# A nanobody against a clostridial DUF5050 domain-containing protein

Target, a DUF5050 domain-containing protein from Clostridium (possibly one domain of it): MKVDGTQKQKLSNFSVNSFVPYSGQILAFNSSDNNNLYSIDLKDLSTKRLEVMNGEDMKIFNGTIYFINVTNNRHLSKMTVDLATPKVSFNDFSDYEVNE

Starting nanobody: DVQLQESGGGSVQAGGSLTLSCTASGLIFDSDIMGWYRQAPGKERELIATIGIRGITLYKDSVQGRFIITRDNTGDNTKSTVTLQMNRLKPEDTAVYYCNTLTYDGESETWGQGTRVTVSS

The site combines strands and loops. Target Phe19, Pro21, Ile26, Ile40, Leu42 and Leu45 offer a nonpolar surface to binder Ile33, Leu47, Thr50, Ile56, Leu58 and Leu102. Alongside it, binder framework residues Lys60, Asp61 and Gln64 hydrogen-bond to the target segment from Ser15 to Asn17.

All structures, gains, losses and ties described here are computed rather than measured. Numbering is sequential along each chain, not by an antibody scheme, and residues belong to the binder unless labelled as the target's.

## Trial 1

Once p.Thr103Arg and p.Glu107Phe are made in CDR3, the predicted interaction is about as strong as before. Position 103 loses a glancing contact with target Pro21. Position 107 trades a hydrogen bond to the backbone of target Asn62 for nonpolar contact with target Ile60, perhaps an even exchange. The starting design remains the running best.

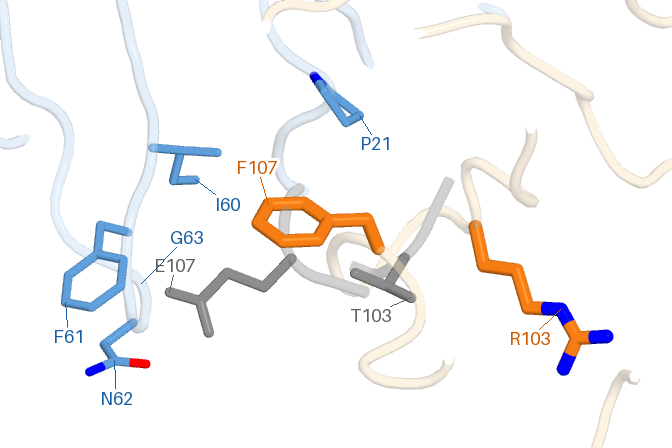
Replacements p.Thr103Arg and p.Glu107Phe near target Pro21, Ile60 and Asn62, with old side chains gray, new ones orange and target residues blue. Dashes in these pictures mark polar contacts in a single prediction; only those that persist from model to model count as bonds in the text.

## Trial 2

For p.Tyr59Asp in CDR2 with p.Asp105Leu in CDR3, the computed verdict is an impaired binder. Tyr59 only brushes target Val16 and Phe19, as Asp105 does target Ile60 and Gly63. The variant cannot be placed reliably, and these light contacts do not explain the loss.

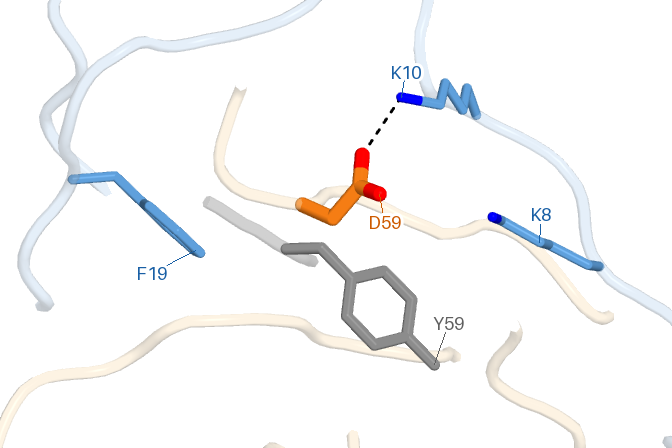
Replacement p.Tyr59Asp with target Lys8, Lys10 and Phe19.

## Trial 3

Predicted binding under p.Asp32Asn in CDR1 and p.Gly52Asn in CDR2 is improved. Where glycine makes no lasting contact, Asn52 hydrogen-bonds to the backbone of target Lys43. The pose shifts, bringing Asp61 against target Asn17 and taking Ile56 off target Leu42. An amide suits exposed loop backbone and may explain the gain, although removing a charge at the noncontacting position 32 could contribute. Both replacements are carried forward.

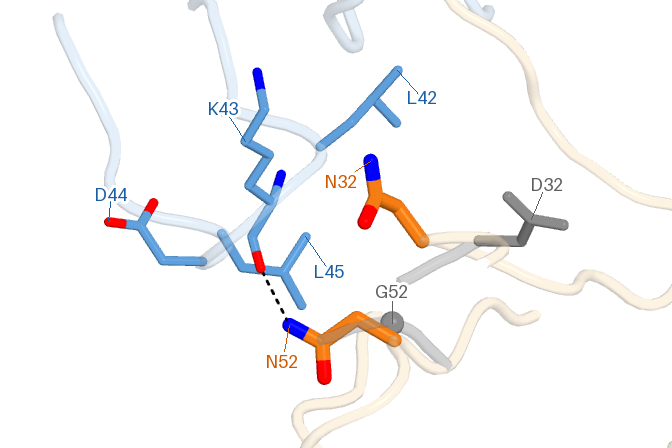
Replacements p.Gly52Asn and p.Asp32Asn with target Leu42 to Leu45, the old binder superimposed on the new pose.

## Trial 4

The modelled effect of p.Asn52Gly and p.Ile56Val is reduced engagement relative to the running best. Gly52 gives up the hydrogen bond to target Lys43. The shorter Val56 keeps target Gln9 and Leu45 but exchanges target Asp44 for Leu42, and Asp61 loses its packing against target Asn17. This supports a role for Asn52 without isolating it.

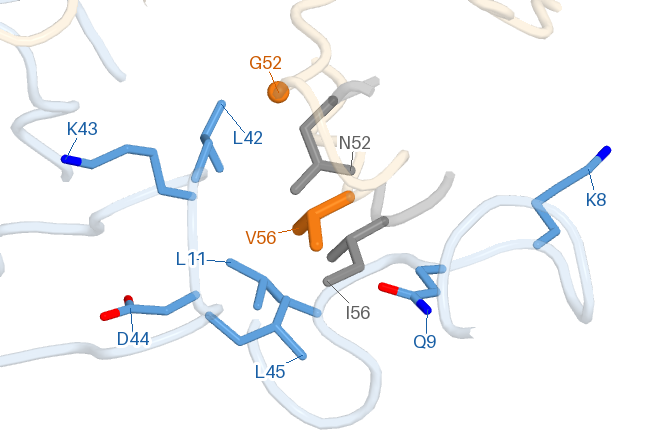
Replacements p.Asn52Gly and p.Ile56Val with target Gln9 and Leu42 to Leu45.

## Trial 5

Once p.Leu58Val in CDR2 and p.Tyr104Ser in CDR3 are made, the predicted interaction is undermined. In a shifted pose, Val58 keeps target Phe19 and Ile40 and exchanges target Ile26 for Phe14 and Val16. Ser104 lacks the tyrosine's backbone hydrogen bond with target Gly24, suggesting that the ring helps position the main chain. Leu102 also leaves target Pro21, and new contacts from Asn52 and Tyr59 apparently fail to compensate.

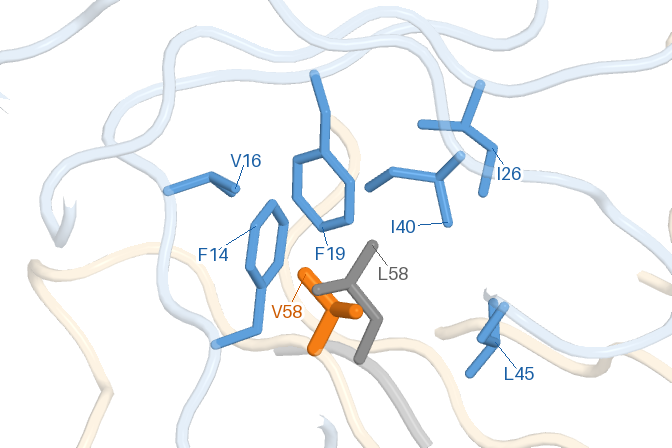
Replacement p.Leu58Val with target Phe14, Val16, Phe19, Ile26 and Ile40.

## Trial 6

For p.Tyr59His with p.Leu102Tyr, the computed verdict is a weaker binder. His59 skims target Val16 and Phe19 as tyrosine does. Leu102 meets target Pro21 and Ile26, whereas Tyr102 retains only the proline. The pose moves, and Lys60 settles against target Asn17 while Ile33 leaves target Leu42. The bulkier ring at 102 may fit poorly, but either replacement could be responsible.

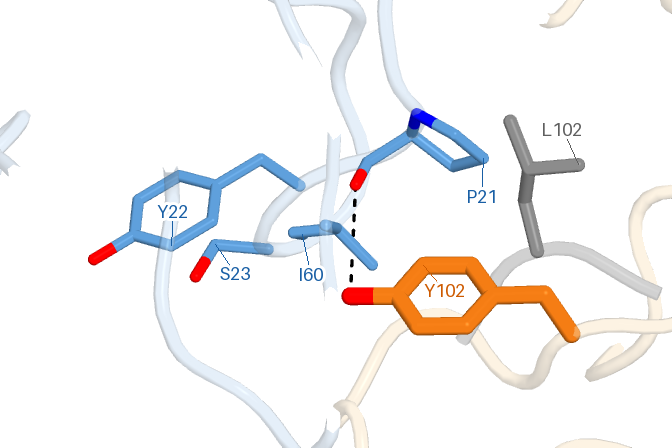
Replacement p.Leu102Tyr with target Pro21, Tyr22 and Ser23, the old binder superimposed on the new pose.

## Trial 7

Predicted binding under p.Gly55Ala and p.Leu58Met, both in CDR2, is impaired. Gly55 has no stable partner, while Leu58 rests against target Phe19, Ile26 and Ile40. Flexible methionine may fit there less well than branched leucine, or alanine may strain the loop. No dependable model of the complex is available to decide.

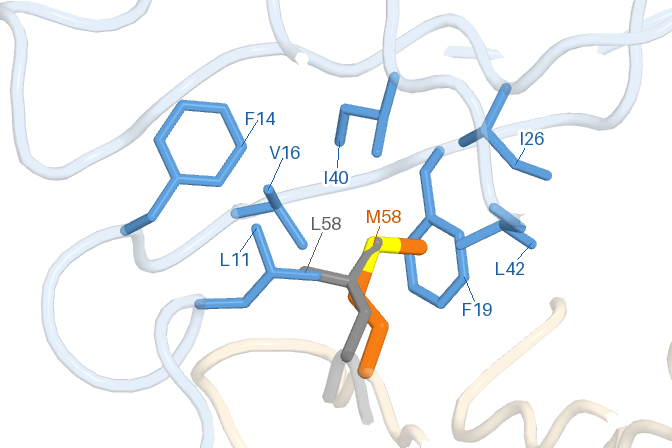
Replacement p.Leu58Met with target Phe19, Ile26 and Ile40.

## Trial 8

The modelled effect of p.Ile56Gln and p.Leu58Trp is greatly reduced engagement. Glutamine makes position 56 polar where isoleucine meets target Gln9, Asp44 and Leu45. Tryptophan may overfill the leucine's space beside target Phe19. Both explanations are tentative because the variant's pose is uncertain.

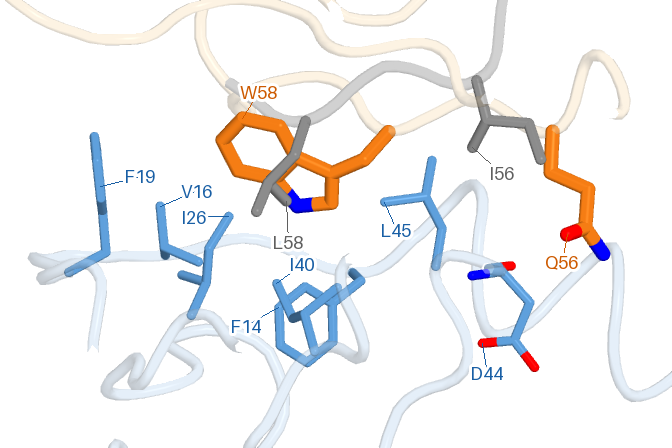
Replacements p.Ile56Gln and p.Leu58Trp with target Phe19, Ile40, Asp44 and Leu45.

## Trial 9

Once p.Gly55Pro and p.Tyr59Arg are made, the predicted interaction is severely undermined. Neither original residue has much target contact, and no trustworthy pose emerges. The cause may lie within the binder, since proline restricts the backbone and arginine replaces a ring that could support CDR2.

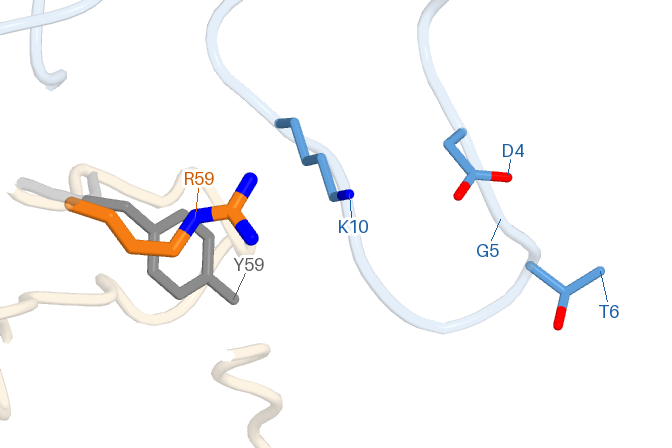
Replacement p.Tyr59Arg with target Asp4, Gly5, Thr6 and Lys10.

## Trial 10

For p.Ile33Leu in CDR1 with p.Ile56Trp in CDR2, the computed verdict is a greatly improved binder. Leu33 keeps the contact with target Leu42. Trp56 retains target Leu45 and exchanges the polar target residues Gln9 and Asp44 for Ile40. As the pose shifts, Leu58 leaves target Ile40 and Tyr104 reaches target Leu42. A broad indole covering aliphatic side chains plausibly drives the gain, though Leu33 may share the credit. Both replacements are carried forward.

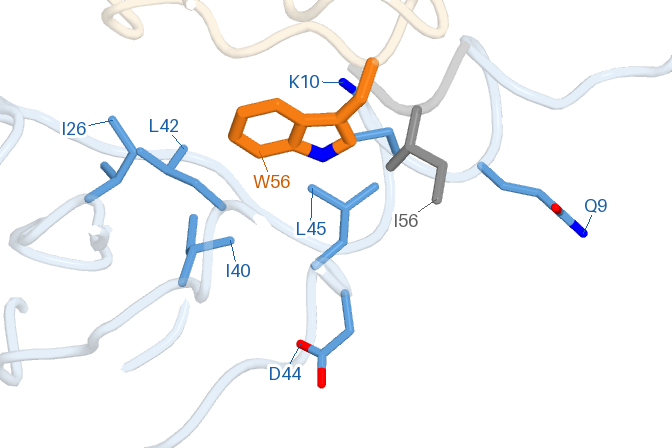
Replacement p.Ile56Trp with target Gln9, Ile40, Asp44 and Leu45.

## Trial 11

Predicted binding under p.Thr57Ser in CDR2 and p.Leu102Gln in CDR3 is improved. Position 57 has no persistent target contact before or after. Gln102 lies against target Pro21 as leucine does, perhaps through its methylene groups, and Leu33 now reaches that proline too. This added packing may help, but the contacts do not show which replacement matters. Both join the running best.

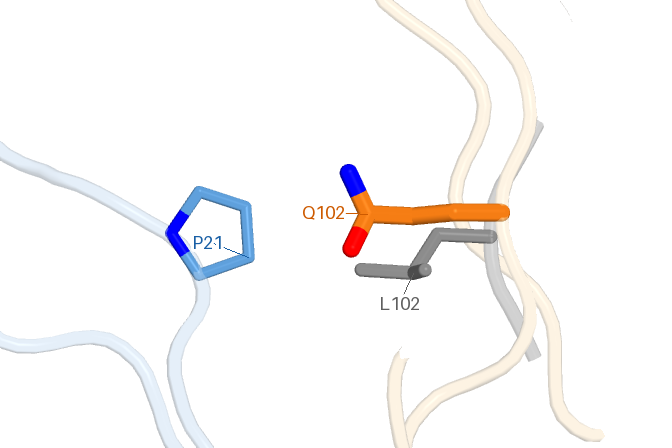
Replacement p.Leu102Gln with target Pro21.

## Trial 12

The modelled effect of p.Ser57His and p.Leu58Phe is sharply reduced engagement. In the running best, Ser57 has no regular partner and Leu58 sits against target Val16 and Phe19. The variant has no reliable placement, but crowding by a ring at 58 would agree with the earlier tryptophan result.

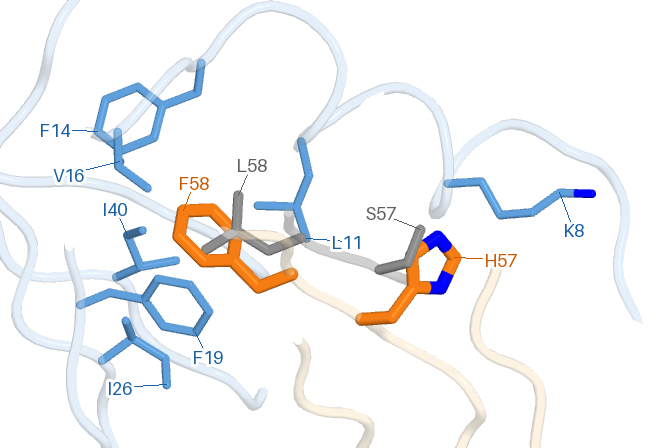
Replacements p.Ser57His and p.Leu58Phe with target Phe14, Val16 and Phe19.

## Trial 13

Once p.Leu33Val and p.Tyr59Leu are made, the predicted interaction is much weaker. Leu33 spans target Pro21 and Leu42, whereas the shorter valine only grazes the latter. Position 59 stays in marginal contact with target Val16 and Phe19. Lost reach at 33, perhaps with lost aromatic support at 59, seems to outweigh a new hydrogen bond from Asn52 to the backbone of target Leu42.

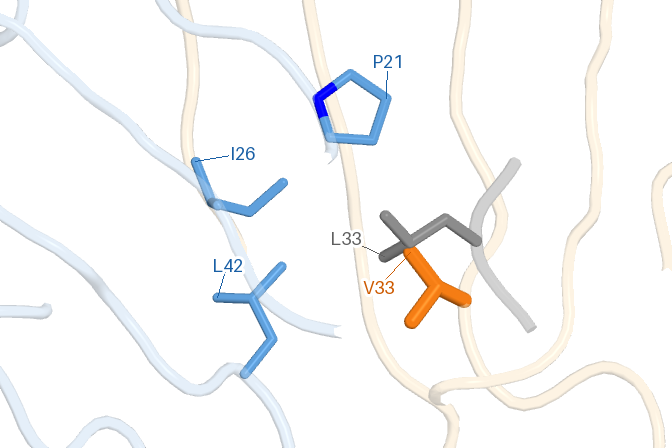
Replacement p.Leu33Val with target Pro21, Ile26 and Leu42.

## Trial 14

For p.Leu58Tyr with p.Tyr104Trp, the computed verdict is a severely impaired binder. Both enlarge residues already in close contact, Leu58 with target Val16 and Phe19, and Tyr104 with target Gly24 and Leu42. Excess bulk is a plausible cause, although the new arrangement is unresolved.

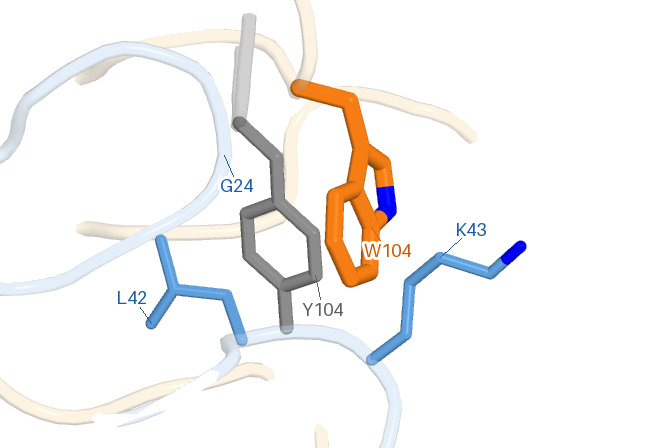
Replacement p.Tyr104Trp with target Gly24, Leu42 and Lys43, the variant superimposed on the earlier design's pose.

## Trial 15

Predicted binding under p.Ile53Val and p.Trp56Thr, both in CDR2, is greatly impaired. Neither residue at 53 holds a target contact. Thr56 meets target Gln9, Leu42 and Leu45 but misses target Ile40. In the shifted pose, Leu33 and Tyr104 leave target Leu42, and Leu47 leaves target Pro21. Asn52 and Arg54 gain hydrogen bonds to the target backbone and Leu58 regains target Ile40, apparently poor substitutes for the lost packing.

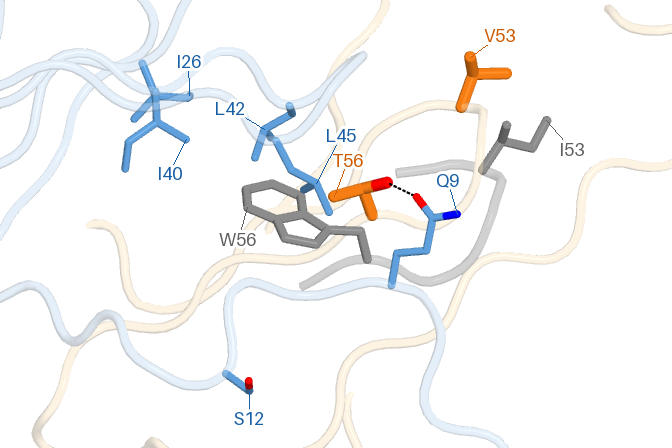
Replacements p.Ile53Val and p.Trp56Thr with target Gln9, Ile40, Leu42 and Leu45.

## Trial 16

The modelled effect of p.Trp56Ser and p.Leu58Ile is far weaker engagement. Ser56 keeps only target Leu45. Ile58 retains target Phe19 and exchanges target Val16 for Leu11 and Ile40. The small, polar serine probably leaves nonpolar surface uncovered, though altered branching at 58 may add to the cost.

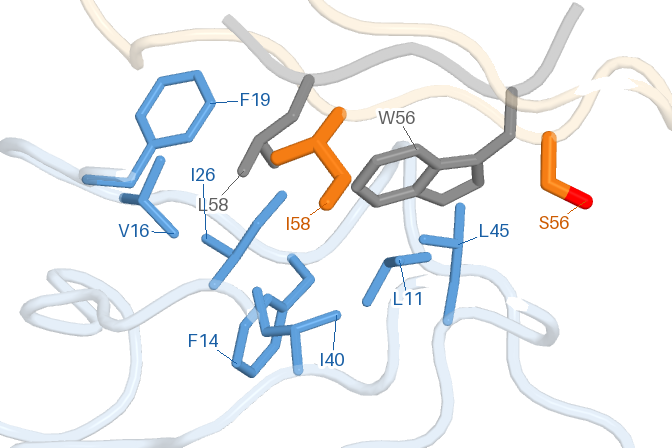
Replacements p.Trp56Ser and p.Leu58Ile with target Leu11, Phe19, Ile40 and Leu45.

## Trial 17

Once p.Ile28Thr in CDR1 and p.Trp56Ser are made, the predicted interaction is greatly weakened. Ser56 again holds only target Leu45, and Tyr104 loses target Leu42. Leu58 picks up target Ile40 and Asn52 bonds to the backbone of target Leu42, without rescuing the design. Since position 28 makes no sustained contact in either form, this is the clearest indication that the indole matters.

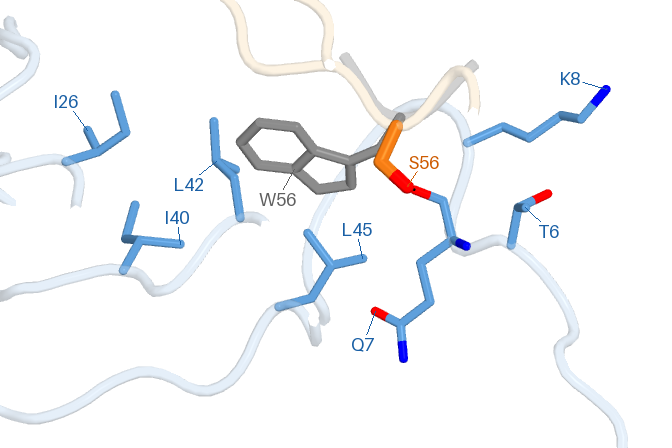
Replacement p.Trp56Ser with target Ile40, Leu42 and Leu45.

## Trial 18

For p.Leu33Ser with p.Tyr104Trp, the computed verdict is a much poorer binder. Both original residues lean on target Leu42, and Leu33 also covers target Pro21. Serine removes nonpolar surface and tryptophan may disturb the backbone pairing with target Gly24, but the pose is too uncertain to assign a cause.

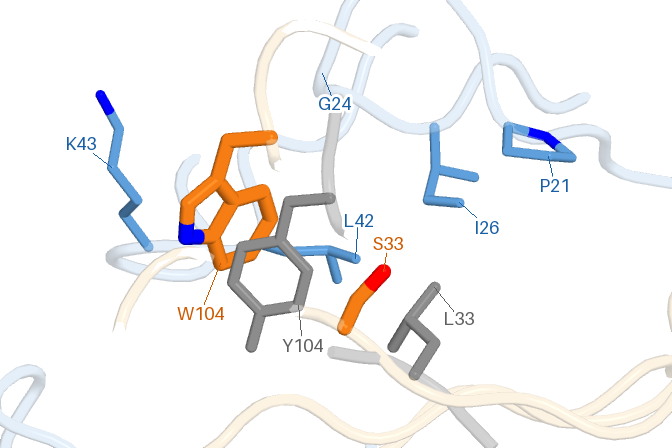
Replacements p.Leu33Ser and p.Tyr104Trp with target Pro21, Gly24 and Leu42, the variant superimposed on the earlier design's pose.

## The resulting design

The overall best is the design from trial 11, carrying p.Asp32Asn, p.Ile33Leu, p.Gly52Asn, p.Ile56Trp, p.Thr57Ser and p.Leu102Gln. Its interface is modelled with confidence, and it is predicted to bind far better than the starting nanobody.

Final sequence: DVQLQESGGGSVQAGGSLTLSCTASGLIFDSNLMGWYRQAPGKERELIATINIRGWSLYKDSVQGRFIITRDNTGDNTKSTVTLQMNRLKPEDTAVYYCNTQTYDGESETWGQGTRVTVSS

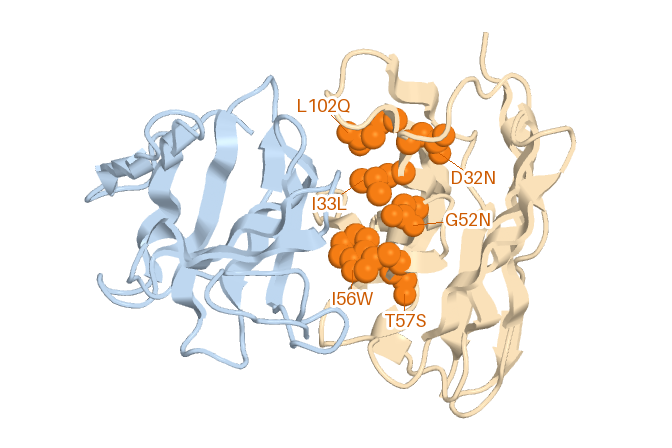
The whole final complex, with the target pale blue, the binder pale orange and side chains that differ from the start as orange spheres.

## What this target wants

The predictions favor closely fitted cover of the nonpolar surface: tryptophan at 56 over target Ile40 and Leu45, leucine at 33 across target Pro21 and Leu42, and leucine at 58 against target Val16 and Phe19. Tyr104 adds packing and a backbone hydrogen bond with target Gly24, while glutamine suffices at 102. Asparagine appears useful at 52, although its hydrogen bond is not among the final contacts.

The framework, untested here, also carries the modelled interface. Leu47 and Thr50 cover target Phe19, Glu44 meets target Lys59, and Lys60 and Asp61 supply hydrogen bonds to target Val16, Asn17 and Ser31.

The predictions disfavor smaller or polar residues at 33 and 56, any tested substitute for Leu58 (especially an aromatic one), and serine or tryptophan at 104. Variants that replace Gly55 or Tyr59 also fare worse, despite little direct contact. Because every replacement comes with a partner, these preferences are inferences, firmest at 56 and 58, where several trials and the contacts agree.